# A helical minibinder against a DUF4242 protein

The target is a DUF4242 domain-containing protein from Burkholderiales, and the sequence used here may be a single domain of it.

Target sequence: MAQQRFVIEREIPGASQMSAEQLRDASRKSNAVLKSMGTDIQWVQSYVAGDKIYCVYNATSESLIREHAQKSGFPANRITPVAAMLDPTTAFNSK

The site spans a helix bearing R28, N31, L34 and K35, a loop from G38 to D40, and a strand from I41 to Q45. Beside them lie N58, M85 and the target's N-terminal residues, including Q3 and R5. The binder has 71 residues and meets this surface with two helices.

Starting binder: SDEEEDRNLRQRRRDMRRNYRAAQRALRELQSSGDGSDEEIEEAKELIQYFKQYIRDLEEQLRRRREERQQ

Here is the predicted structure of the unmutated complex.
């Protein structure tokens, strides 16, 4: 099945004040859960901003995103499929 | 469309290649710093293998699609 990209918004009060140790622990937990789930889901990158963590994942389904969140103990308050990815070179994409 | 699908595959490959290189750097730092536990080093090695396998799959998908278009 084709993989789709998702943005996950996780509401975590105080997210931007998490220590480096807290961020490392969260990342190790996420990696451990992802290892158990196989190759149908991948963590691409996350951004900690304000009281949220915005996570970018590839997965064959939204349900895998929810399963990862449940197993990791992280909230997944809003899961949105990505319609397009843009960067400065998008201006030069073929018509 | 076929072009949009190819572009999406290439973008995913680019992102995973970046993550692969970052994991390689993290492993080297763990090994050189002396602060990395054996468990952390093994986790980094496993992460590297995971990205490598994912990238290989994306490269195969792109190759297969290119061959289909040449038919």
């Amino acid at each position: 099945m084709a993989q789709q990209r998702f943005v996950i918004e996780r509401e975590i009060p105080g997210a931007s004040q998490m220590s480096a140790e807290q961020l490392r622990d969260a990342s190790r937990k996420s990696n451990a859960v992802l290892k158990s789930m196989g190759t149908d889901i991948q963590w691409v990158q996350s951004y900690v901003a304000g009281d949220k963590i915005y996570c970018v994942y590839n997965a064959t389904s939204e349900s895998l995103i929810r399963e990862h969140a449940q197993k990791s103990g992280f909230p997944a308050n809003r899961i949105t499929p990505v319609a397009a990815m843009l960067d400065p070179t998008t201006a030069f994409n073929s018509k | 469309s076929d072009e949009e699908e190819d572009r999406n595959l290439r973008q995913r490959r680019r992102d995973m290649r970046r993550n692969y290189r970052a994991a390689q750097r993290a492993l080297r730092e763990l090994q050189s710093s002396g602060d990395g536990s054996d468990e952390e080093i093994e986790e980094a090695k496993e992460l590297i293998q995971y990205f490598k396998q994912y990238i290989r799959d994306l490269e195969e998908q792109l190759r297969r699609r290119r061959e289909e278009r040449q038919q």

All structures here are computed, and each outcome is a predicted change in binding rather than a measurement. Every step mutates the best design so far and is compared with it.

## Step 1: E46D, Y54V and R65V

All three positions lie in the binder's second helix. E46 forms a salt bridge with target K35, Y54 hydrogen-bonds to target Q3, Q42 and N58, and R65 has no steady partner. Computed binding is essentially unchanged, and the starting design stays. D46 keeps the bridge, V65 remains uninvolved, and V54 rests against target T39 and Q42, perhaps replacing the lost hydrogen bonds with packing.

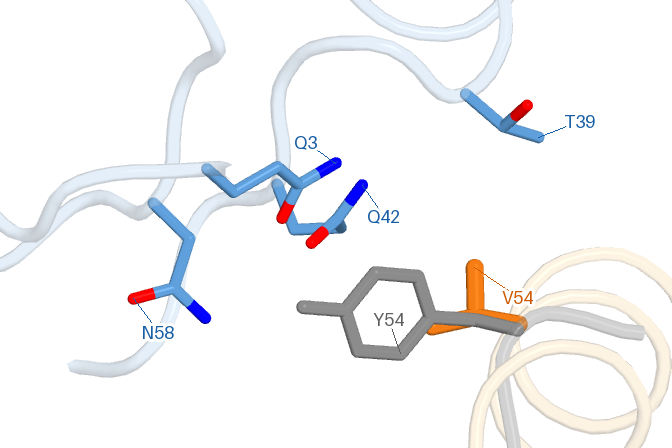
Y54V near target Q3, T39, Q42 and N58, with the old side chain gray, the new one orange and target residues blue. These views use one predicted model apiece and draw its polar contacts as dashes; a bond that most other predictions lack is treated as absent in the text.

## Step 2: E3K, D15S and E43N

Binder E3 only grazes target S94. D15, in the first helix, pairs with target R5 and lies against V44, while E43, in the second, pairs with target R28. The mutant is a far poorer predicted binder and is dropped. It cannot be placed reliably on the target. Removing an acidic anchor from each helix is a plausible cause.

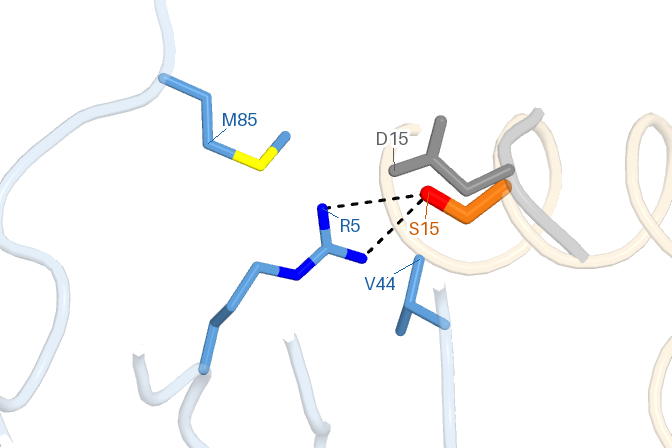
D15S with target R5, V44 and M85.

## Step 3: Q11R

Q11, in the binder's first helix, leans on target M85. Arginine is predicted to be harmful and is not kept. It still reaches M85, but other links disappear, including the hydrogen bond from binder Y50 to the backbone of target I41. A positive charge near target R5 may unsettle the fit.

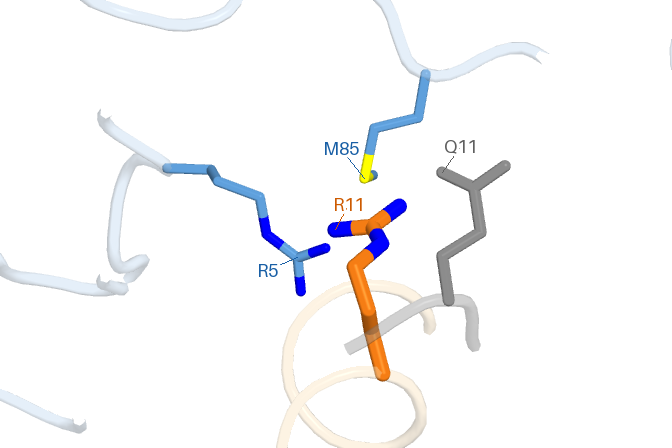
Q11R with target R5 and M85.

## Step 4: R7N, D15N and R18K

Along the first helix, binder R7 touches target N93, D15 pairs with R5, and R18 hydrogen-bonds to Q45. This variant underperforms in silico and is set aside. The binder shifts, N7 and K18 find no steady partners, and N15 only brushes the target. An amide mimics aspartate's shape without its charge, so the lost salt bridge may contribute.

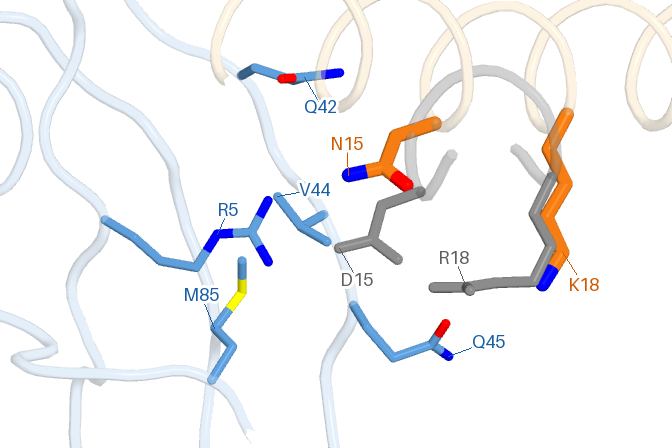
D15N and R18K with target R5, Q42, V44, Q45 and M85.

## Step 5: Y54V

The binder tyrosine that hydrogen-bonds to target Q3, Q42 and N58 is now replaced by itself. The mutation is predicted to be harmless, though no improvement, so the starting design stays. Valine again contacts target T39 and Q42, while binder N19 gains a hydrogen bond to the backbone of W43. The tyrosine's polar network appears replaceable.

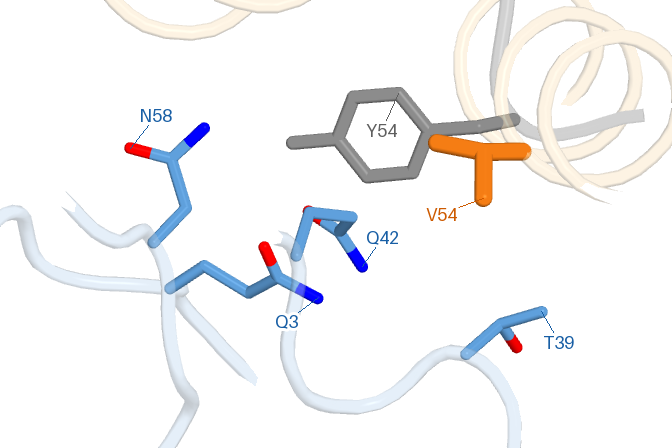
Y54V with target Q3, T39, Q42 and N58.

## Step 6: R12S, E46D and Y54V

Binder R12, in the first helix, lies against target Q3 and hydrogen-bonds to it. Its mutation joins those of E46, the partner of K35, and Y54, beside Q42. The combination comes out far ahead in the prediction and becomes the best design so far.

S12 hydrogen-bonds to target Q3 and N58, while D46 and V54 behave as before. The binder shifts, bringing its E5 against target A2 and its N8 against Q3. Since the other two mutations made little difference in step 1, R12S is the likely driver, perhaps by letting the helix settle closer. It may still depend on its companions.

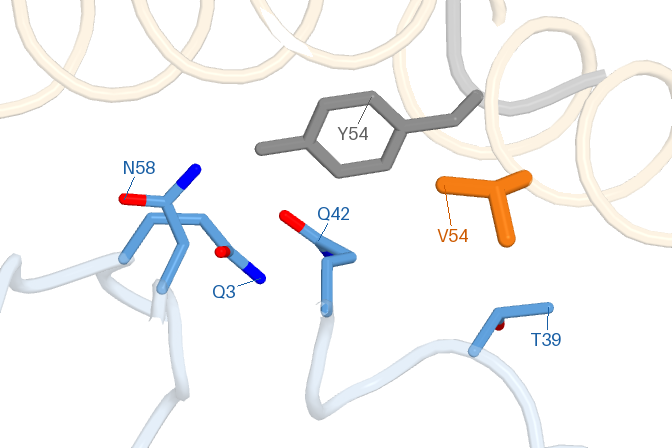
Y54V with target Q3, T39, Q42 and N58.

## Step 7: N8G, Y50K and D57Y

Binder N8 hydrogen-bonds to the backbone of target Q3. Y50 lies across target L34 and K35 and bonds to the I41 backbone, while D57 bonds to T39 near D40. Computed binding goes down, and none of the mutations is kept. G8 hardly reaches Q3, K50 bonds to the L34 and G38 backbones, and Y57 contacts T39 and D40. The new bonds may not repay the packing lost at 8 and 50.

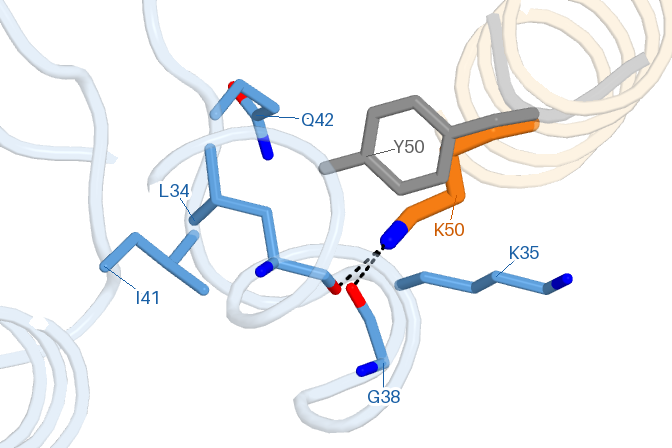
Y50K with target L34, K35, G38, I41 and Q42.

## Step 8: L58D

L58, in the binder's second helix, rests against target Q3. The aspartate variant is a poorer predicted binder and is discarded. D58 makes no steady contact, and binder S12 loses its hydrogen bonds to target Q3 and N58. Leucine may help maintain the fit around Q3.

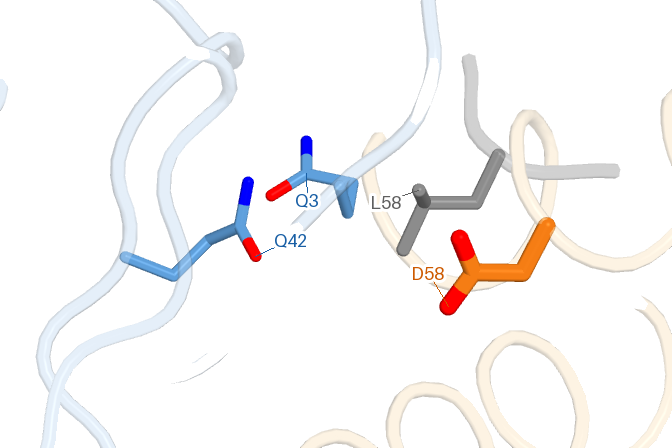
L58D with target Q3 and Q42.

## Step 9: D46E, V54F and E67R

Binder D46 pairs with target K35, V54 sits against T39 and Q42, and E67 has no steady partner. The variant falls far behind in the prediction and is dropped. E46 keeps the bridge, R67 stays uninvolved, and F54 adds contact with target I41, but binder N8, L9 and S12 lose contacts with Q3. A ring at 54, tolerated in the starting arrangement, may crowd the shifted one.

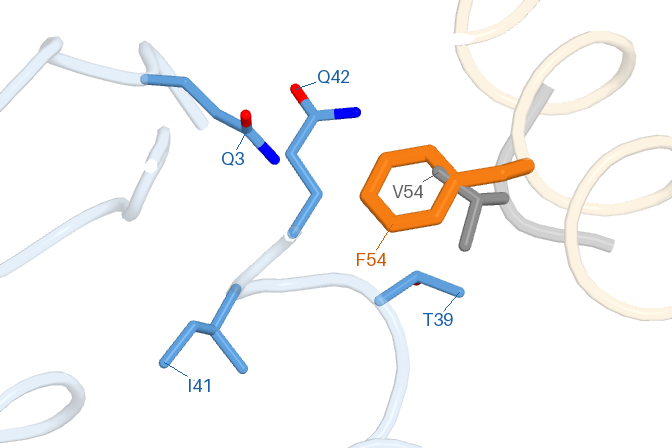
V54F with target Q3, T39, I41 and Q42.

## Step 10: D57S

Binder D57 hydrogen-bonds to target T39 but sits close to the equally negative D40. Serine is predicted to be helpful, giving a new best design so far. S57 keeps the hydrogen bond and nestles against T39. The likely benefit is relief of charge repulsion without loss of the polar contact.

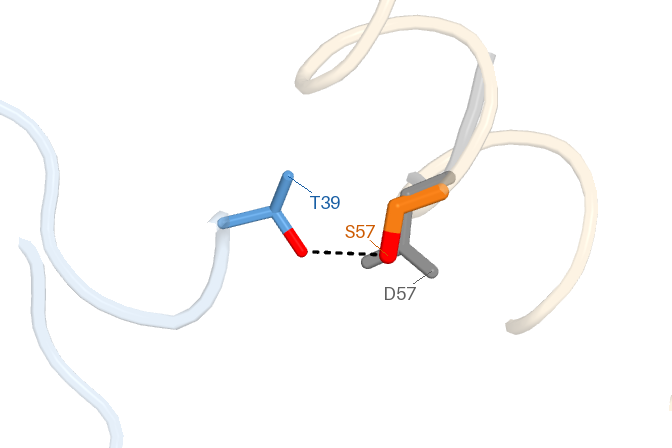
D57S with target T39.

## Step 11: Y50L

Binder Y50 covers target L34 and K35 and hydrogen-bonds to the I41 backbone. With leucine, computed binding goes down, so tyrosine stays. L50 touches only L34, and binder S57 loses its bond to T39. Hydrophobicity alone seems insufficient where tyrosine supplies both a broad ring and a hydroxyl.

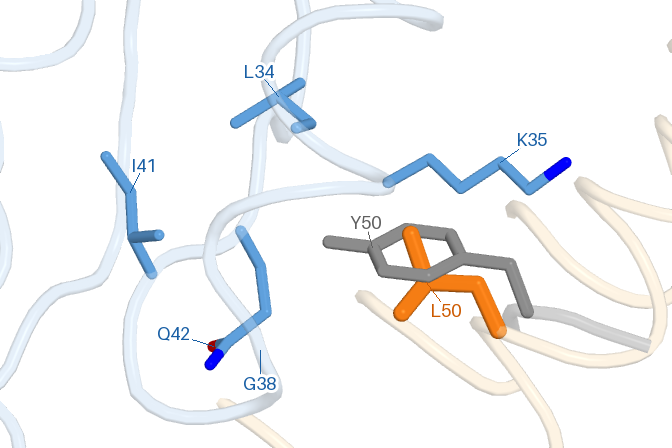
Y50L with target L34, K35, G38, I41 and Q42.

## Step 12: S12A, A22L and Q61K

Binder S12 hydrogen-bonds to target Q3 and N58, A22 has no steady partner, and Q61 just brushes M1. The variant outperforms in silico, and all three mutations are carried forward. A12 fits against Q3 and N58, L22 makes no steady contact, and K61 forms a salt bridge with target D40. The new charge pair and alanine's preference for helices could both help, but their shares cannot be separated.

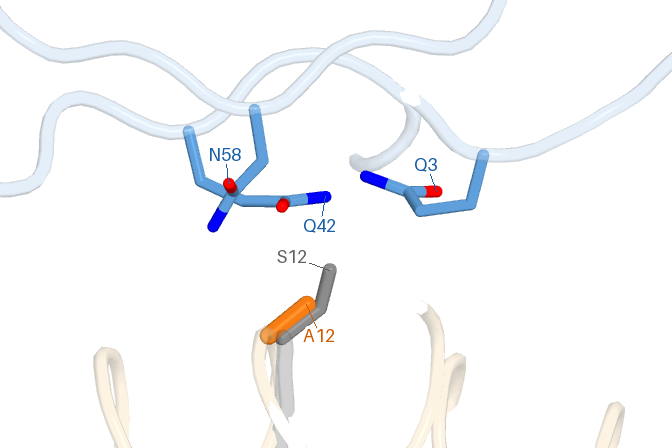
S12A with target Q3, Q42 and N58.

## Step 13: N8Y, D15E and K61Q

Binder N8 bonds to the backbone of target Q3, D15 engages R5, V44 and N58, and K61 pairs with D40. Computed binding drops sharply, and the set is rejected. E15 retains aspartate's partners, but Y8 trades the backbone bond for contact with Q3 and Q4, and Q61 loses the bridge. Either loss may matter, as may the longer acid at 15.

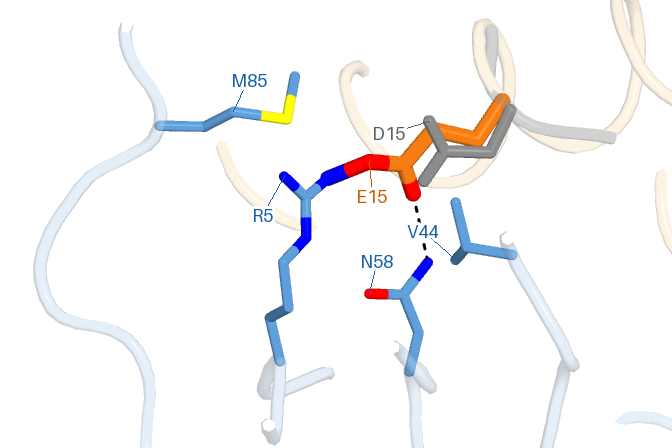
D15E with target R5, V44, N58 and M85.

## Step 14: A12Y

Binder A12 is tucked against target Q3 and N58. Tyrosine comes out behind in the prediction, so alanine stays. Y12 reaches further, to target R5 and M85, yet binder E5 and N8 lose their hydrogen bonds to the Q3 backbone. Its bulk probably displaces the helix from the target's N-terminus, outweighing the added contacts.

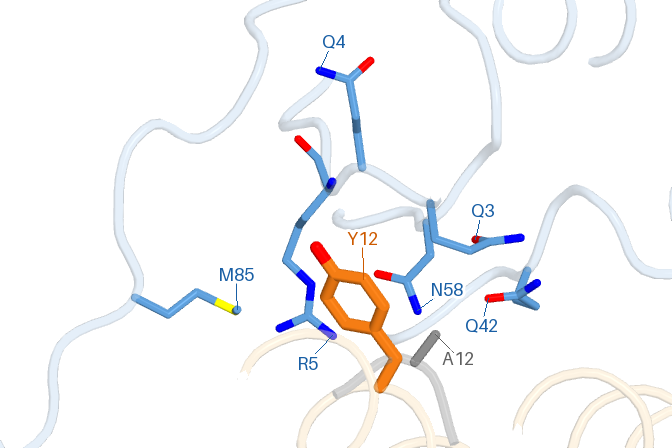
A12Y with target Q3, Q4, R5, Q42, N58 and M85.

## Step 15: A12L, M16E and Y50L

Binder A12 touches target Q3 and N58, M16 touches Q42, and Y50 spans L34, K35 and I41. The result is a much poorer predicted binder and is not kept. L12 and E16 retain their partners, but L50 only skims G38 and T39, and binder E5 loses its hold on A2 and Q3. Y50L was already unfavorable alone, and bulk at 12 may add to the damage.

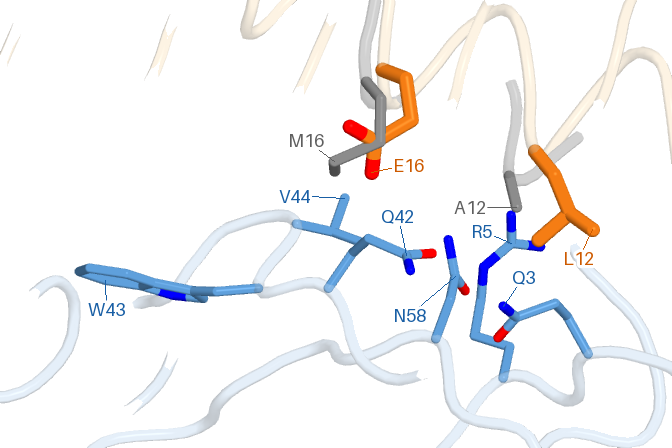
A12L and M16E with target Q3, R5, Q42, W43, V44 and N58.

## Step 16: L58Y

Binder L58 now makes only glancing contact with target Q3 and Q42. Tyrosine is predicted to be harmful and is dropped. Y58 hydrogen-bonds to both glutamines, but binder N8 and A12 lose contact with Q3. As with aspartate, changing this position seems to disturb the first helix's fit.

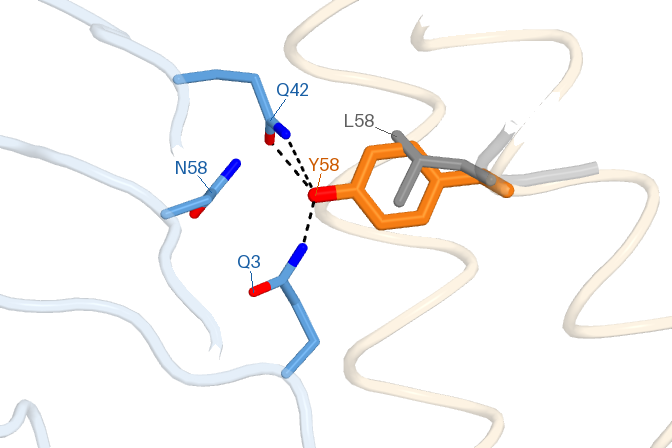
L58Y with target Q3, Q42 and N58.

## Step 17: E43K, L47M and V54L

On the second helix, binder E43 pairs with target R28, L47 touches N31, and V54 meets T39 and Q42. The variant underperforms in silico and is discarded. M47 and L54 keep the same partners, whereas K43 puts a positive charge beside R28. That repulsion is the most evident explanation, though it is not tested alone.

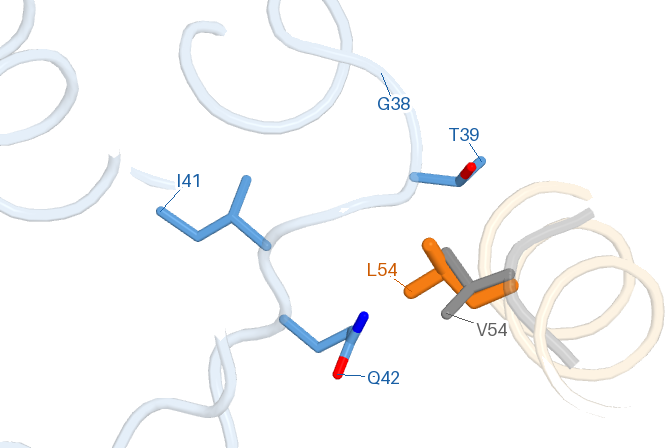
V54L with target G38, T39, I41 and Q42.

## Step 18: L9M, E43L and L47R

Binder L9 rests on target Q3, E43 pairs with R28, and L47 lies beside N31. Computed binding goes down steeply, and the best design so far stands. Each new residue touches the same partner, but L43 cannot form a salt bridge, and binder Y50 loses contact with L34. Removing an acid and adding arginine probably suits this positively charged target helix poorly.

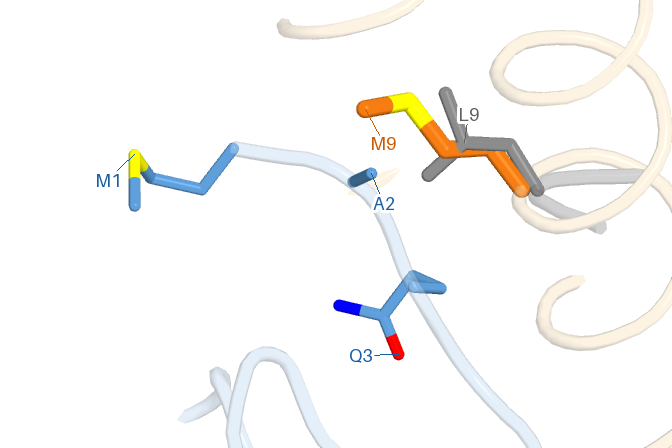
L9M with target M1, A2 and Q3.

## Step 19: Y50P

Binder Y50 lies on target L34 and K35 and bonds to the I41 backbone from the middle of the second helix. Proline comes out far behind in the prediction and is rejected. P50 scarcely reaches K35. It removes both ring and hydroxyl, and probably strains the helix because it lacks a backbone NH.

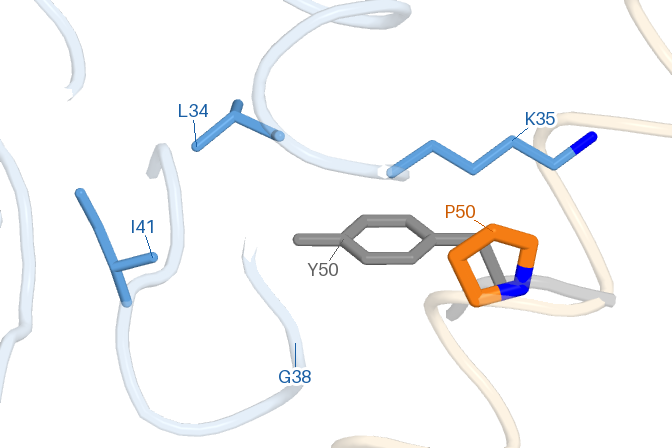
Y50P with target L34, K35, G38 and I41.

## The final design

The best design overall is that of step 12, a far better predicted binder than the start, with a confidently modelled interface. It carries R12A, A22L, E46D, Y54V, D57S and Q61K.

Final binder: SDEEEDRNLRQARRDMRRNYRLAQRALRELQSSGDGSDEEIEEAKDLIQYFKQVIRSLEEKLRRRREERQQ

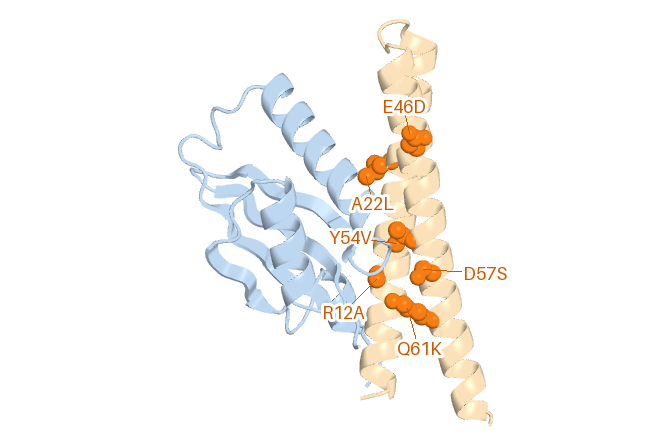
The final complex, with the target pale blue, the binder pale orange and side chains that differ from the start as orange spheres.

## What the target wants from a binder

On the binder's first helix, the predictions favor a small residue at 12, alanine or serine, with E5 and N8 hydrogen-bonding to the backbone of target Q3. They favor keeping Q11 against target M85 and D15 opposite R5. Binder N19 also bonds to the backbone of W43 and V44, though it was never varied.

On the second helix, they favor tyrosine at 50 for its ring and hydroxyl, compact valine at 54, and leucine at 58. Opposite the target's T39 and D40, they favor neutral serine at 57 and lysine at 61, with an acid at 43 facing R28. The evidence for positions 8, 15, 43 and 61 comes only from combined mutations.

The predictions disfavor like charges near target R28 or D40, arginine at binder position 11, and proline at 50. Large rings at 12 or 58, and probably at 54 once the binder has shifted, are also best avoided: they gain contacts of their own while loosening the modelled fit around target Q3.